Interviewer: The target is an MmcQ/YjbR family DNA-binding protein from Gemmatimonadota.
Target sequence: MSAADLPADAGPPADRNALDRVRAICLSLPEAFEQAAWGEPTFRVRKKIFAMHASAGTHHGRGRDGLWCAAPVGVQQMLVRARPDAYFIPPYVGVKGWIGIHIDAVDDAELRGLIIQSYCRIAPRKLQALVED
Starting antibody, heavy then light chain, each numbered straight along from its first residue: VH: EVQLQESGPSLVKPSQTLSLTCSVTGDSITSGAWSWIRKFPGNKLEYMGYIYYDGSTFYHPSLKSRISITRDTSKNQHYLQLSSVTTEDTATYYCANYYSDYWGEGTLVTVSA VL: DIVLTQSPATLSVTPGDSVSLSCRASQSVSFALHWYQQKSHESPRLLIKYRKALVSGIPSRFSGSGSGTDFTLSINSVETEDFGMYFCQQRYTLLLTFGGGTKLEIK

Predicted structure:
């Protein structure tokens, strides 16, 4: 029933809901897998989380689906300052410099870049090499 | 080691519903995601859809009006139903894990009057 | 849908020949391209993940290269056990798709 909880059909790629967009990107990455934590999807490599979905209905989402990703030092502050409508400081992991993304405020290219950046900070170097050219 | 096995009728009449079972051993279907794939005469492969660990699904857009993938976690089985079949649905049907490194043996389903 | 076009459709070779099989994507699939082998009466067998990562147990005569839209599976010195169908698969989008296949057959 979980995908049936989504407000709209997954239709063509341009009409897909936030979680389907995140799944397409995250699950394309080497050894990435999805696992629930606290009732929310998390995306992991070698047991470590590199992306965490936050449903629109949670108090952290304010009616918008969010994704939390690891980020390089300083990037969280820069993104939130530059684009506060798209980026926020997530709870719990924000103190570690993770970035919160309002998924509806970014296109797939930007979302993919942020997810791959997080993945490469978490994954072993052997797996990182598979996503580099 | 993960093993998958398809079962169900090998002959289905047009307009009826094709129903198949995938039995999984060596892993729980409440982990990861599980797929149905078919191979048409002429060697064309098509992903039909998936069922995720939480019961949510994704379906091939061309099949969305006719396909249902469901599960019984107590039996560690997932199921394919394809309604309103035509002879164009004749194919070998496989179940597989999401990464497709474990496949069932496949079962030929013929749609014929 | 991302369409994968494999060429040639049929490749006739003598054991010992070295060959290359092509897979071209209708749009970039970046690194997310896998290769499968399927012999008669068998299920598909994963050979190569992510354009170039050889699966454990697959002979080293198989290799893969490419990125974006153009990918190649190479077999150095084909052996008799290598004859069969070869499929590429993209995993870049949620709707996974396969190429139409290349049949590798004995000349």
């Amino acid at each position: 029933m979980s995908a049936a909880d989504l407000p709209a059909d997954a239709g063509p790629p341009a009409d897909r809901n936030a979680l389907d967009r995140v799944r397409a990107i995250c699950l394309s990455l080497p050894e990435a897998f999805e696992q629930a934590a606290w009732g929310e999807p998390t995306f992991r490599v070698r047991k470590k989380i590199f992306a965490m979905h936050a449903s629109a209905g949670t108090h952290h989402g304010r009616g918008r689906d969010g994704l939390w990703c690891a980020a390089p030092v300083g990037v969280q502050q820069m993104l939130v300052r530059a684009r506060p409508d798209a980026y926020f400081i997530p709870p719990y992991v924000g103190v570690k410099g993770w970035i919160g993304i309002h998924i509806d405020a970014v296109d797939d290219a930007e979302l993919r870049g942020l997810i791959i950046q997080s993945y490469c900070r978490i994954a072993p170097r052997k797996l990182q090499a598979l996503v580099e050219d | 080691e993960v093993q998958l096995q398809e079962s169900g009728p090998s002959l289905v009449k047009p307009s009826q519903t094709l129903s198949l079972t995938c039995s999984v051993t060596g892993d729980s279907i409440t982990s990861g995601a599980w797929s149905w794939i078919r191979k048409f005469p002429g060697n064309k492969l098509e992903y039909m859809g998936y069922i995720y660990y939480d019961g949510s699904t994704f379906y091939h857009p061309s099949l969305k009006s006719r396909i249902s993938i469901t599960r019984d976690t107590s039996k560690n089985q997932h199921y394919l139903q394809l309604s309103s079949v035509t002879t164009e649905d004749t194919a070998t049907y496989y179940c597989a894990n999401y990464y497709s490194d474990y496949w069932g043996e496949g079962t030929l389903v013929t749609v014929s009057a | 849908d991302i369409v994968l076009t494999q060429s040639p459709a049929t490749l006739s070779v003598t054991p010992g020949d070295s060959v290359s099989l092509s897979c071209r994507a209708s749009q970039s699939v970046s690194f997310a391209l896998h290769w499968y082998q399927q012999k008669s009466h068998e299920s598909p067998r994963l050979l190569i993940k992510y354009r170039k990562a050889l699966v454990s147990g697959i002979p080293s005569r198989f290799s893969g290269s490419g990125s974006g839209t153009d990918f190649t599976l190479s077999i150095n010195s084909v052996e008799t056990e290598d004859f069969g169908m070869y499929f590429c698969q993209q995993r870049y989008t949620l709707l996974l798709t396969f190429g139409g296949g290349t049949k590798l057959e004995i000349k």
Structures and binding changes here are all computed by prediction, and none has been measured in the lab. Where does the heavy Y52W/light A32P/light Y92F mutant land relative to the baseline?

Designer: Well above it, by prediction, so all three replacements carry forward. Heavy Tyr52, in the second binding loop (CDR-H2), lies against the target's Arg23. Trp52 keeps that contact and adds a hydrogen bond to the target's Glu34. In the light chain's first loop, Ala32 has no steady contact, while Pro32 rests against the target's Ser28. In its third loop, Tyr92 hydrogen-bonds to the target's Arg112 through its side chain. Phe92 cannot, but its backbone does so instead, and the ring still covers Arg112. Tryptophan's larger aromatic surface may help, though the three changes can't be separated.

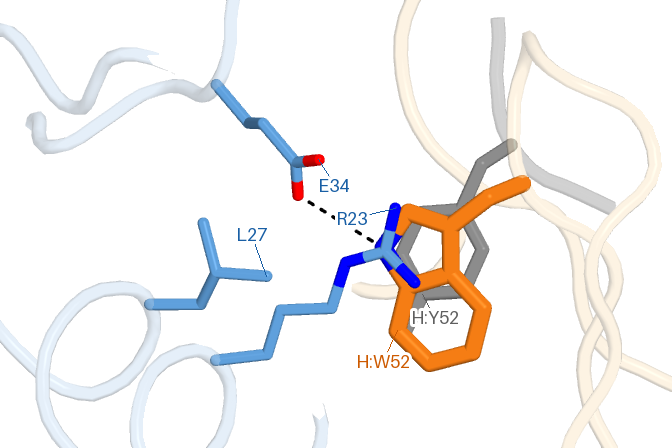
Close-up of heavy Y52W near the target's Arg23, Leu27 and Glu34, with the old side chain gray, the new one orange and target residues blue. Only one of the repeated predictions is pictured each time, with dashes for its possible hydrogen bonds; the description keeps to bonds found in a majority of the models.

Interviewer: Next, heavy S56K/light Y50N/light F92L. Is complex formation with the target favoured or disfavoured?

Designer: Favoured, the model predicts, and this mutant becomes the baseline. Heavy Ser56, also in CDR-H2, hydrogen-bonds to the target's Arg23; Lys56 forms a salt bridge with the target's Asp20 instead. Light Tyr50, in the second loop, reaches the backbone of the target's Ser28 and Leu29 and covers Pro30 and Leu130. Asn50 keeps only the last two. Light Leu92 just grazes Ala24, Ser28 and Arg112. Meanwhile heavy Tyr99, in the third loop, moves its hydrogen bond from the target's Ala32 backbone to Glu34's and gains contact with Phe33. The new charge pairing may contribute, but no single replacement can claim the gain.

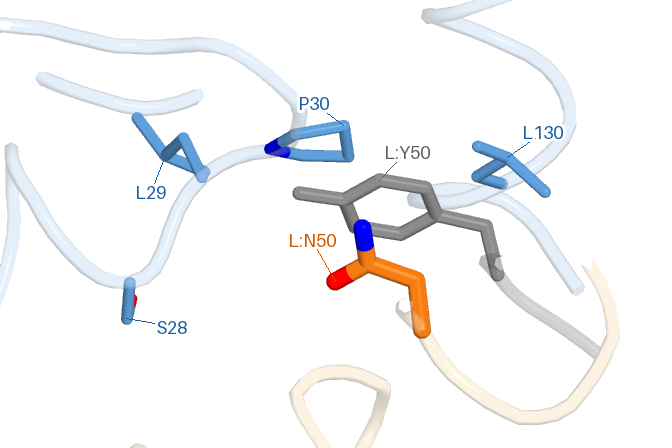
Close-up of light Y50N near the target's Ser28, Leu29, Pro30 and Leu130.

Interviewer: Now heavy D54Y/heavy K56L/light R51F. Is binding to the target preserved, improved or reduced?

Designer: Greatly reduced, according to the prediction, so the baseline stands. There, heavy Asp54 forms a salt bridge with the target's Arg23, heavy Lys56 forms one with Asp20, and light Arg51 hydrogen-bonds to Leu130's backbone. The mutant's predicted placement is too uncertain to read new contacts from. A plausible reason is lost charge pairing, since neither tyrosine nor leucine carries a charge. Which replacement does the most harm remains open.

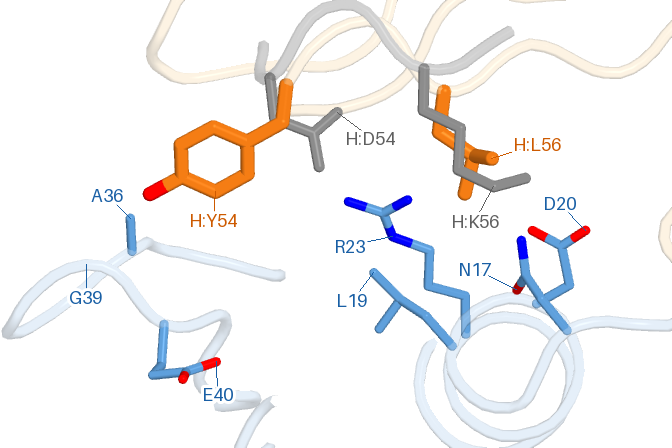
Close-up of heavy D54Y and K56L, laid onto the earlier design's pose, near the target's Asn17, Leu19, Asp20, Arg23, Ala36, Gly39 and Glu40.

Interviewer: Take light N50Y alone. If it went into the binder, would the complex be more or less stable?

Designer: Less stable, in the model's estimate, and the baseline keeps Asn50. This is instructive, because Tyr50 does regain its hydrogen bonds to the backbone of the target's Ser28 and Leu29, along with its broad contact across Ser28, Leu29, Pro30 and Leu130. The cost appears on the heavy chain: Trp52 loses contact with the target's Glu34, Tyr53 with Ala36 and Tyr99 with Phe33. Tyrosine's extra bulk may disturb how the two chains share the surface. More contacts at one position need not mean a better complex.

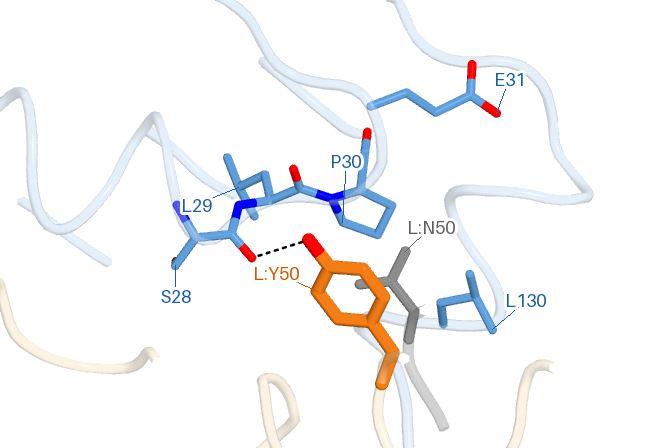
Close-up of light N50Y near the target's Ser28, Leu29, Pro30, Glu31 and Leu130.

Interviewer: How does the heavy W52A/heavy K56S/light L92Y mutant alter the interaction between binder and target?

Designer: The interaction is severely diminished, by prediction, so nothing changes in the baseline. Heavy Trp52 there spans the target's Arg23, Leu27 and Glu34, and heavy Lys56 pairs with Asp20. Light Leu92 makes only glancing contact. No dependable arrangement emerges for the mutant. Alanine offers far less surface than tryptophan, which may matter, but the three replacements arrive together.

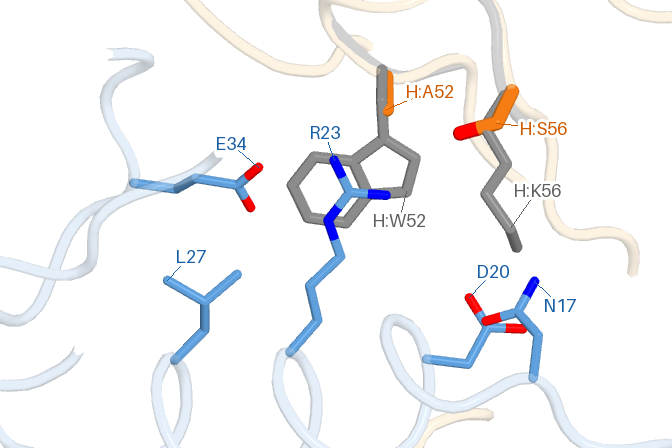
Close-up of heavy W52A and K56S, laid onto the earlier design's pose, near the target's Asn17, Asp20, Arg23, Leu27 and Glu34.

Interviewer: Heavy Y53T comes by itself. Where does it land relative to the baseline?

Designer: Above it, in the prediction, and Thr53 carries forward. Heavy Tyr53, in CDR-H2, hydrogen-bonds to the target's Glu34 and lies against Glu34 and Ala36. Thr53 gives up Ala36 but holds Glu34 twice, through its side chain and its own backbone. A small polar residue probably suits this spot better than a large ring. Heavy Lys56 loses its salt bridge with the target's Asp20 here, so that pairing isn't essential to the predicted gain.

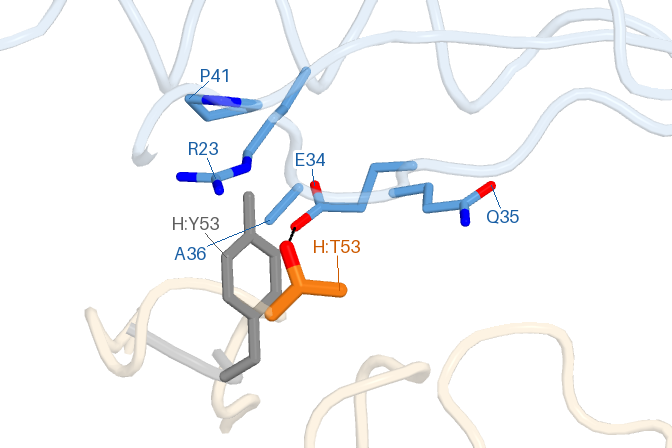
Close-up of heavy Y53T near the target's Arg23, Glu34, Gln35, Ala36 and Pro41.

Interviewer: And heavy S31R/light F31D/light L94R: is complex formation favoured or disfavoured?

Designer: Strongly disfavoured, as modelled; the baseline holds. Heavy Ser31, in the first loop, merely brushes the target's Glu34. Light Phe31 sits against Leu29, Pro30 and Val131, a largely greasy patch, and light Leu94 touches Asp20, Arg23 and Ala24. The mutant's pose is unreliable, so its own contacts stay unknown. Placing a charged aspartate against that greasy patch is a likely problem, though the blame can't be divided.

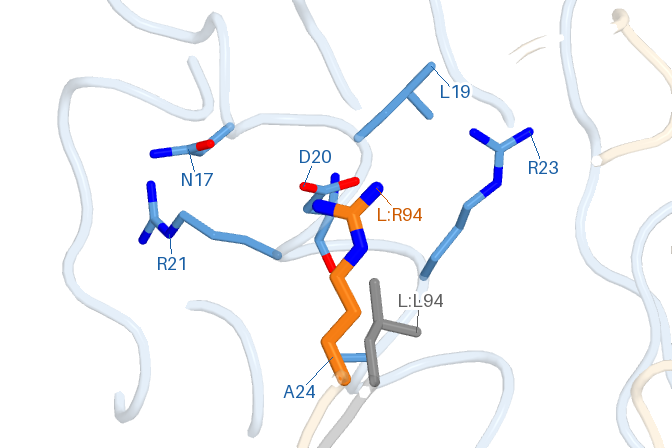
Close-up of light L94R, laid onto the earlier design's pose, near the target's Asn17, Leu19, Asp20, Arg21, Arg23 and Ala24.

Interviewer: With heavy T53M/heavy D54Y/light K52R, is binding preserved, improved or reduced?

Designer: Sharply reduced, the model predicts, and the baseline is untouched. The antibody also settles differently on the target. Heavy Met53 grazes the target's Leu6 instead of bonding to Glu34, and heavy Tyr54 lies against Met1 and Ser2 instead of pairing with Arg23. Light Lys52 contacts Leu130 and forms a salt bridge with Asp133 in the baseline; Arg52 finds no steady partner. Losing Asp54's negative charge may loosen the original placement, but that remains a guess among three changes.

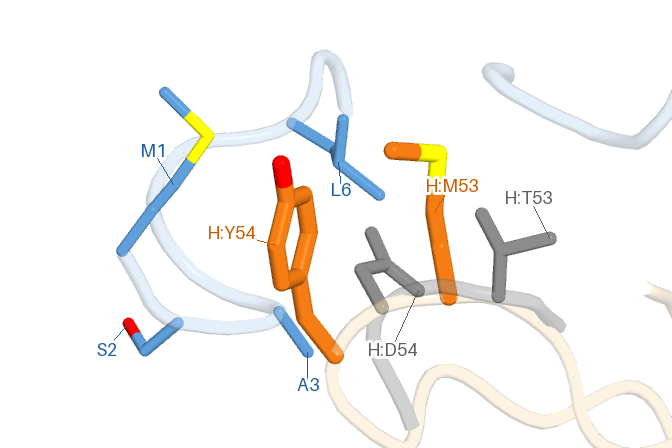
Close-up of heavy D54Y and T53M, with the old binder laid onto the new pose, near the target's Met1, Ser2, Ala3 and Leu6.

Interviewer: Light L92F is a single replacement. Would the complex be more or less stable?

Designer: Much less stable, by prediction, so Leu92 stays. Phe92 actually gains a firmer contact with the target's Arg112. Elsewhere, heavy Trp52 loses contact with Glu34, heavy Thr53 loses its backbone hydrogen bond to Glu34, and light Lys49 loses its salt bridge with Glu31. The larger ring may crowd its neighbours, although the contacts alone don't explain so large a drop.

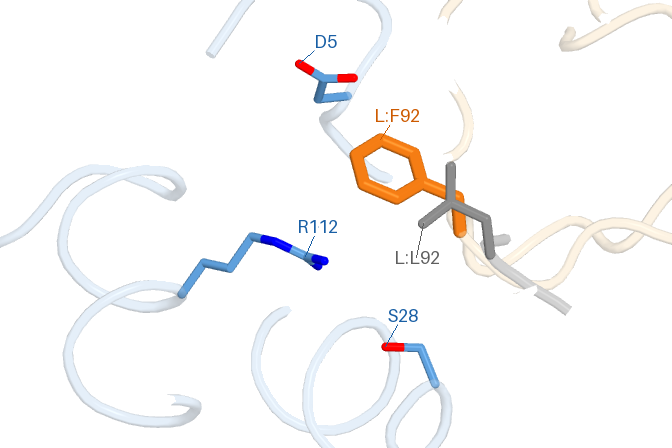
Close-up of light L92F near the target's Asp5, Ser28 and Arg112.

Interviewer: How does heavy T53K/light R51N/light R91Y alter the interaction?

Designer: It is badly diminished in the prediction, and the baseline remains. Heavy Thr53 holds the target's Glu34 there. Light Arg51 hydrogen-bonds to the backbone of Leu130 and Asp133 and lies against Asp133, while light Arg91, in the third loop, barely meets Ser28. The mutant gives no trustworthy pose. Lysine's charge should be compatible with Glu34, so Lys53 isn't an obvious culprit. Losing Arg51's positive charge beside acidic Asp133 is one possible cause.

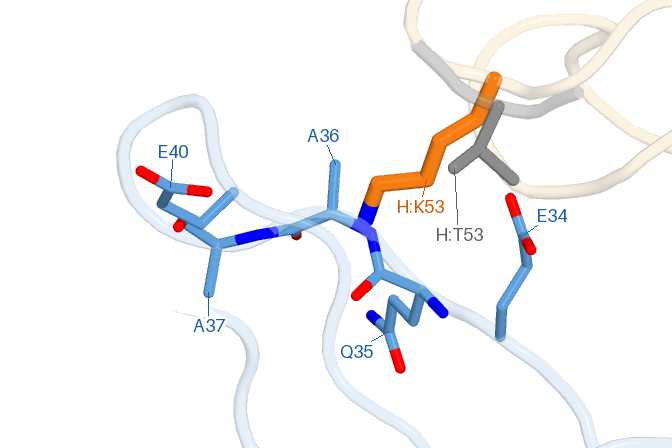
Close-up of heavy T53K, laid onto the earlier design's pose, near the target's Glu34, Gln35, Ala36, Ala37 and Glu40.

Interviewer: Where does light R51Q/light R91N/light L94Y land relative to the baseline?

Designer: Far below it, by prediction, so none of the three is kept. Arg51 again gives up its place by the target's Leu130 and Asp133, and Leu94 its contact with Asp20, Arg23 and Ala24. Arg91 has little to lose. Glutamine can still hydrogen-bond but carries no charge, which may weaken the hold near Asp133. With no clear pose and three changes at once, that is only a suggestion.

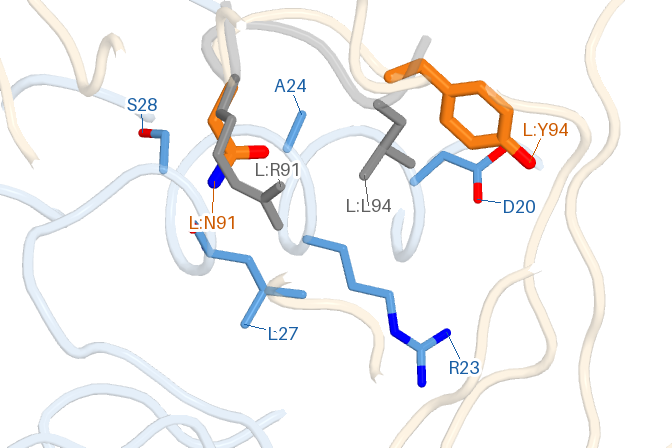
Close-up of light L94Y and R91N, laid onto the earlier design's pose, near the target's Asp20, Arg23, Ala24, Leu27 and Ser28.

Interviewer: Consider heavy W52D/light F31L/light P32N. Is complex formation favoured or disfavoured?

Designer: Strongly disfavoured, in the model's view, and the baseline stays put. Heavy Trp52 covers the target's Arg23, Leu27 and Glu34; light Phe31 covers Leu29, Pro30 and Val131; light Pro32 touches Ser28. The prediction can't place the mutant with confidence. Both Trp52 and Phe31 give way to smaller, non-aromatic side chains, so lost contact surface is a reasonable inference. The share owed to each is unknown.

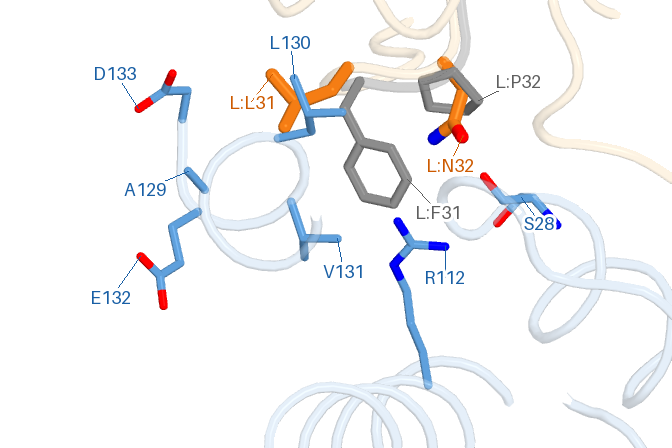
Close-up of light F31L and P32N, laid onto the earlier design's pose, near the target's Ser28, Arg112, Ala129, Leu130, Val131, Glu132 and Asp133.

Interviewer: For heavy T53L/heavy Y98H/light R91N, is binding preserved, improved or reduced?

Designer: Greatly reduced, as predicted, leaving the baseline as it was. Thr53's side chain hydrogen-bonds to the target's Glu34, and leucine's cannot, which may hurt. Heavy Tyr98, in the third loop, rests on the target's Leu27, while light Arg91 only skims Ser28. The new pose is too doubtful to show what replaces these contacts or which change matters most.

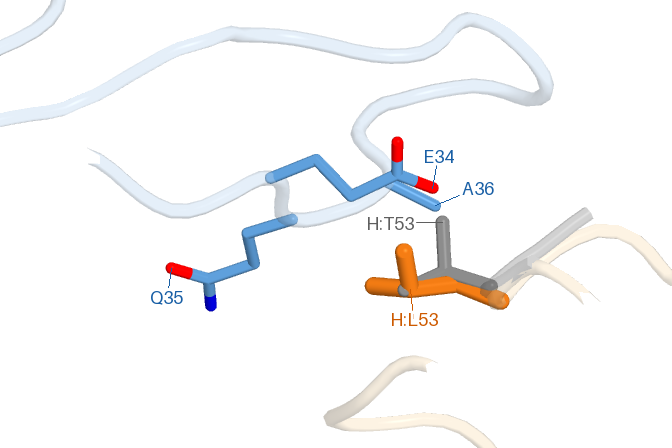
Close-up of heavy T53L, laid onto the earlier design's pose, near the target's Glu34, Gln35 and Ala36.

Interviewer: If heavy Y98T/light F31D/light L94I went in, would the complex be more or less stable?

Designer: Much less stable, the model suggests, so the baseline survives. Heavy Tyr98 loses its place on the target's Leu27, and light Phe31 its place among Leu29, Pro30 and Val131. Leu94 to isoleucine is a mild swap of one greasy side chain for another. Aspartate's charge in Phe31's greasy setting looks the likelier difficulty, but the pose is unsettled and the effects can't be pulled apart.

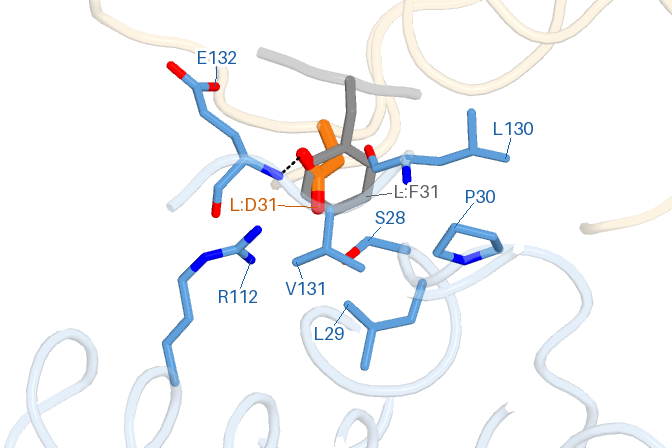
Close-up of light F31D near the target's Ser28, Leu29, Pro30, Arg112, Leu130, Val131 and Glu132.

Interviewer: So which design finishes on top, and what does it carry?

Designer: The heavy Y53T mutant, predicted to bind far better than the start. It carries heavy Y52W/Y53T/S56K and light A32P/Y50N/Y92L, the last reached by way of phenylalanine.
Final antibody, heavy then light chain: VH: EVQLQESGPSLVKPSQTLSLTCSVTGDSITSGAWSWIRKFPGNKLEYMGYIWTDGKTFYHPSLKSRISITRDTSKNQHYLQLSSVTTEDTATYYCANYYSDYWGEGTLVTVSA VL: DIVLTQSPATLSVTPGDSVSLSCRASQSVSFPLHWYQQKSHESPRLLIKNRKALVSGIPSRFSGSGSGTDFTLSINSVETEDFGMYFCQQRLTLLLTFGGGTKLEIK

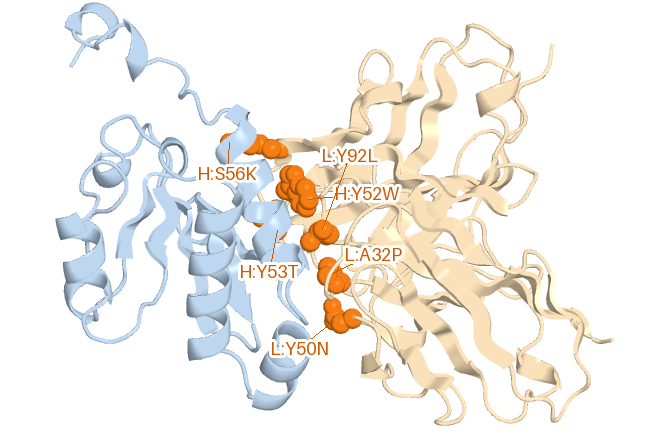
The whole final complex, with the target pale blue, the binder pale orange and the side chains that differ from the start as orange spheres.

Interviewer: What does this target want from a binder?

Designer: The firmest lessons come from single replacements. The predictions favor threonine over tyrosine at heavy 53, beside the target's Glu34; asparagine over tyrosine at light 50, by Pro30 and Leu130; and leucine over phenylalanine at light 92. At those light positions, a bulkier ring gains local contact yet scores as a loss overall.

Other lessons are tentative, because the changes came in groups. The predictions favor a broad aromatic at heavy 52, across Arg23, Leu27 and Glu34, and an acid at heavy 54 to pair with Arg23. They favor keeping tyrosine at heavy 98 against Leu27, phenylalanine at light 31 against Leu29, Pro30 and Val131, and leucine at light 94 near Asp20, Arg23 and Ala24. Arginine at light 51 suits the stretch from Leu130 to Asp133. Lysine at heavy 56 is less certain, since its salt bridge disappears in the best design.

What to avoid, then, is trimming the aromatic at heavy 52, putting a charge at light 31, or removing the charges at heavy 54 and light 51. Above all, a new contact at one position shouldn't be trusted until the rest of the interface is seen to hold.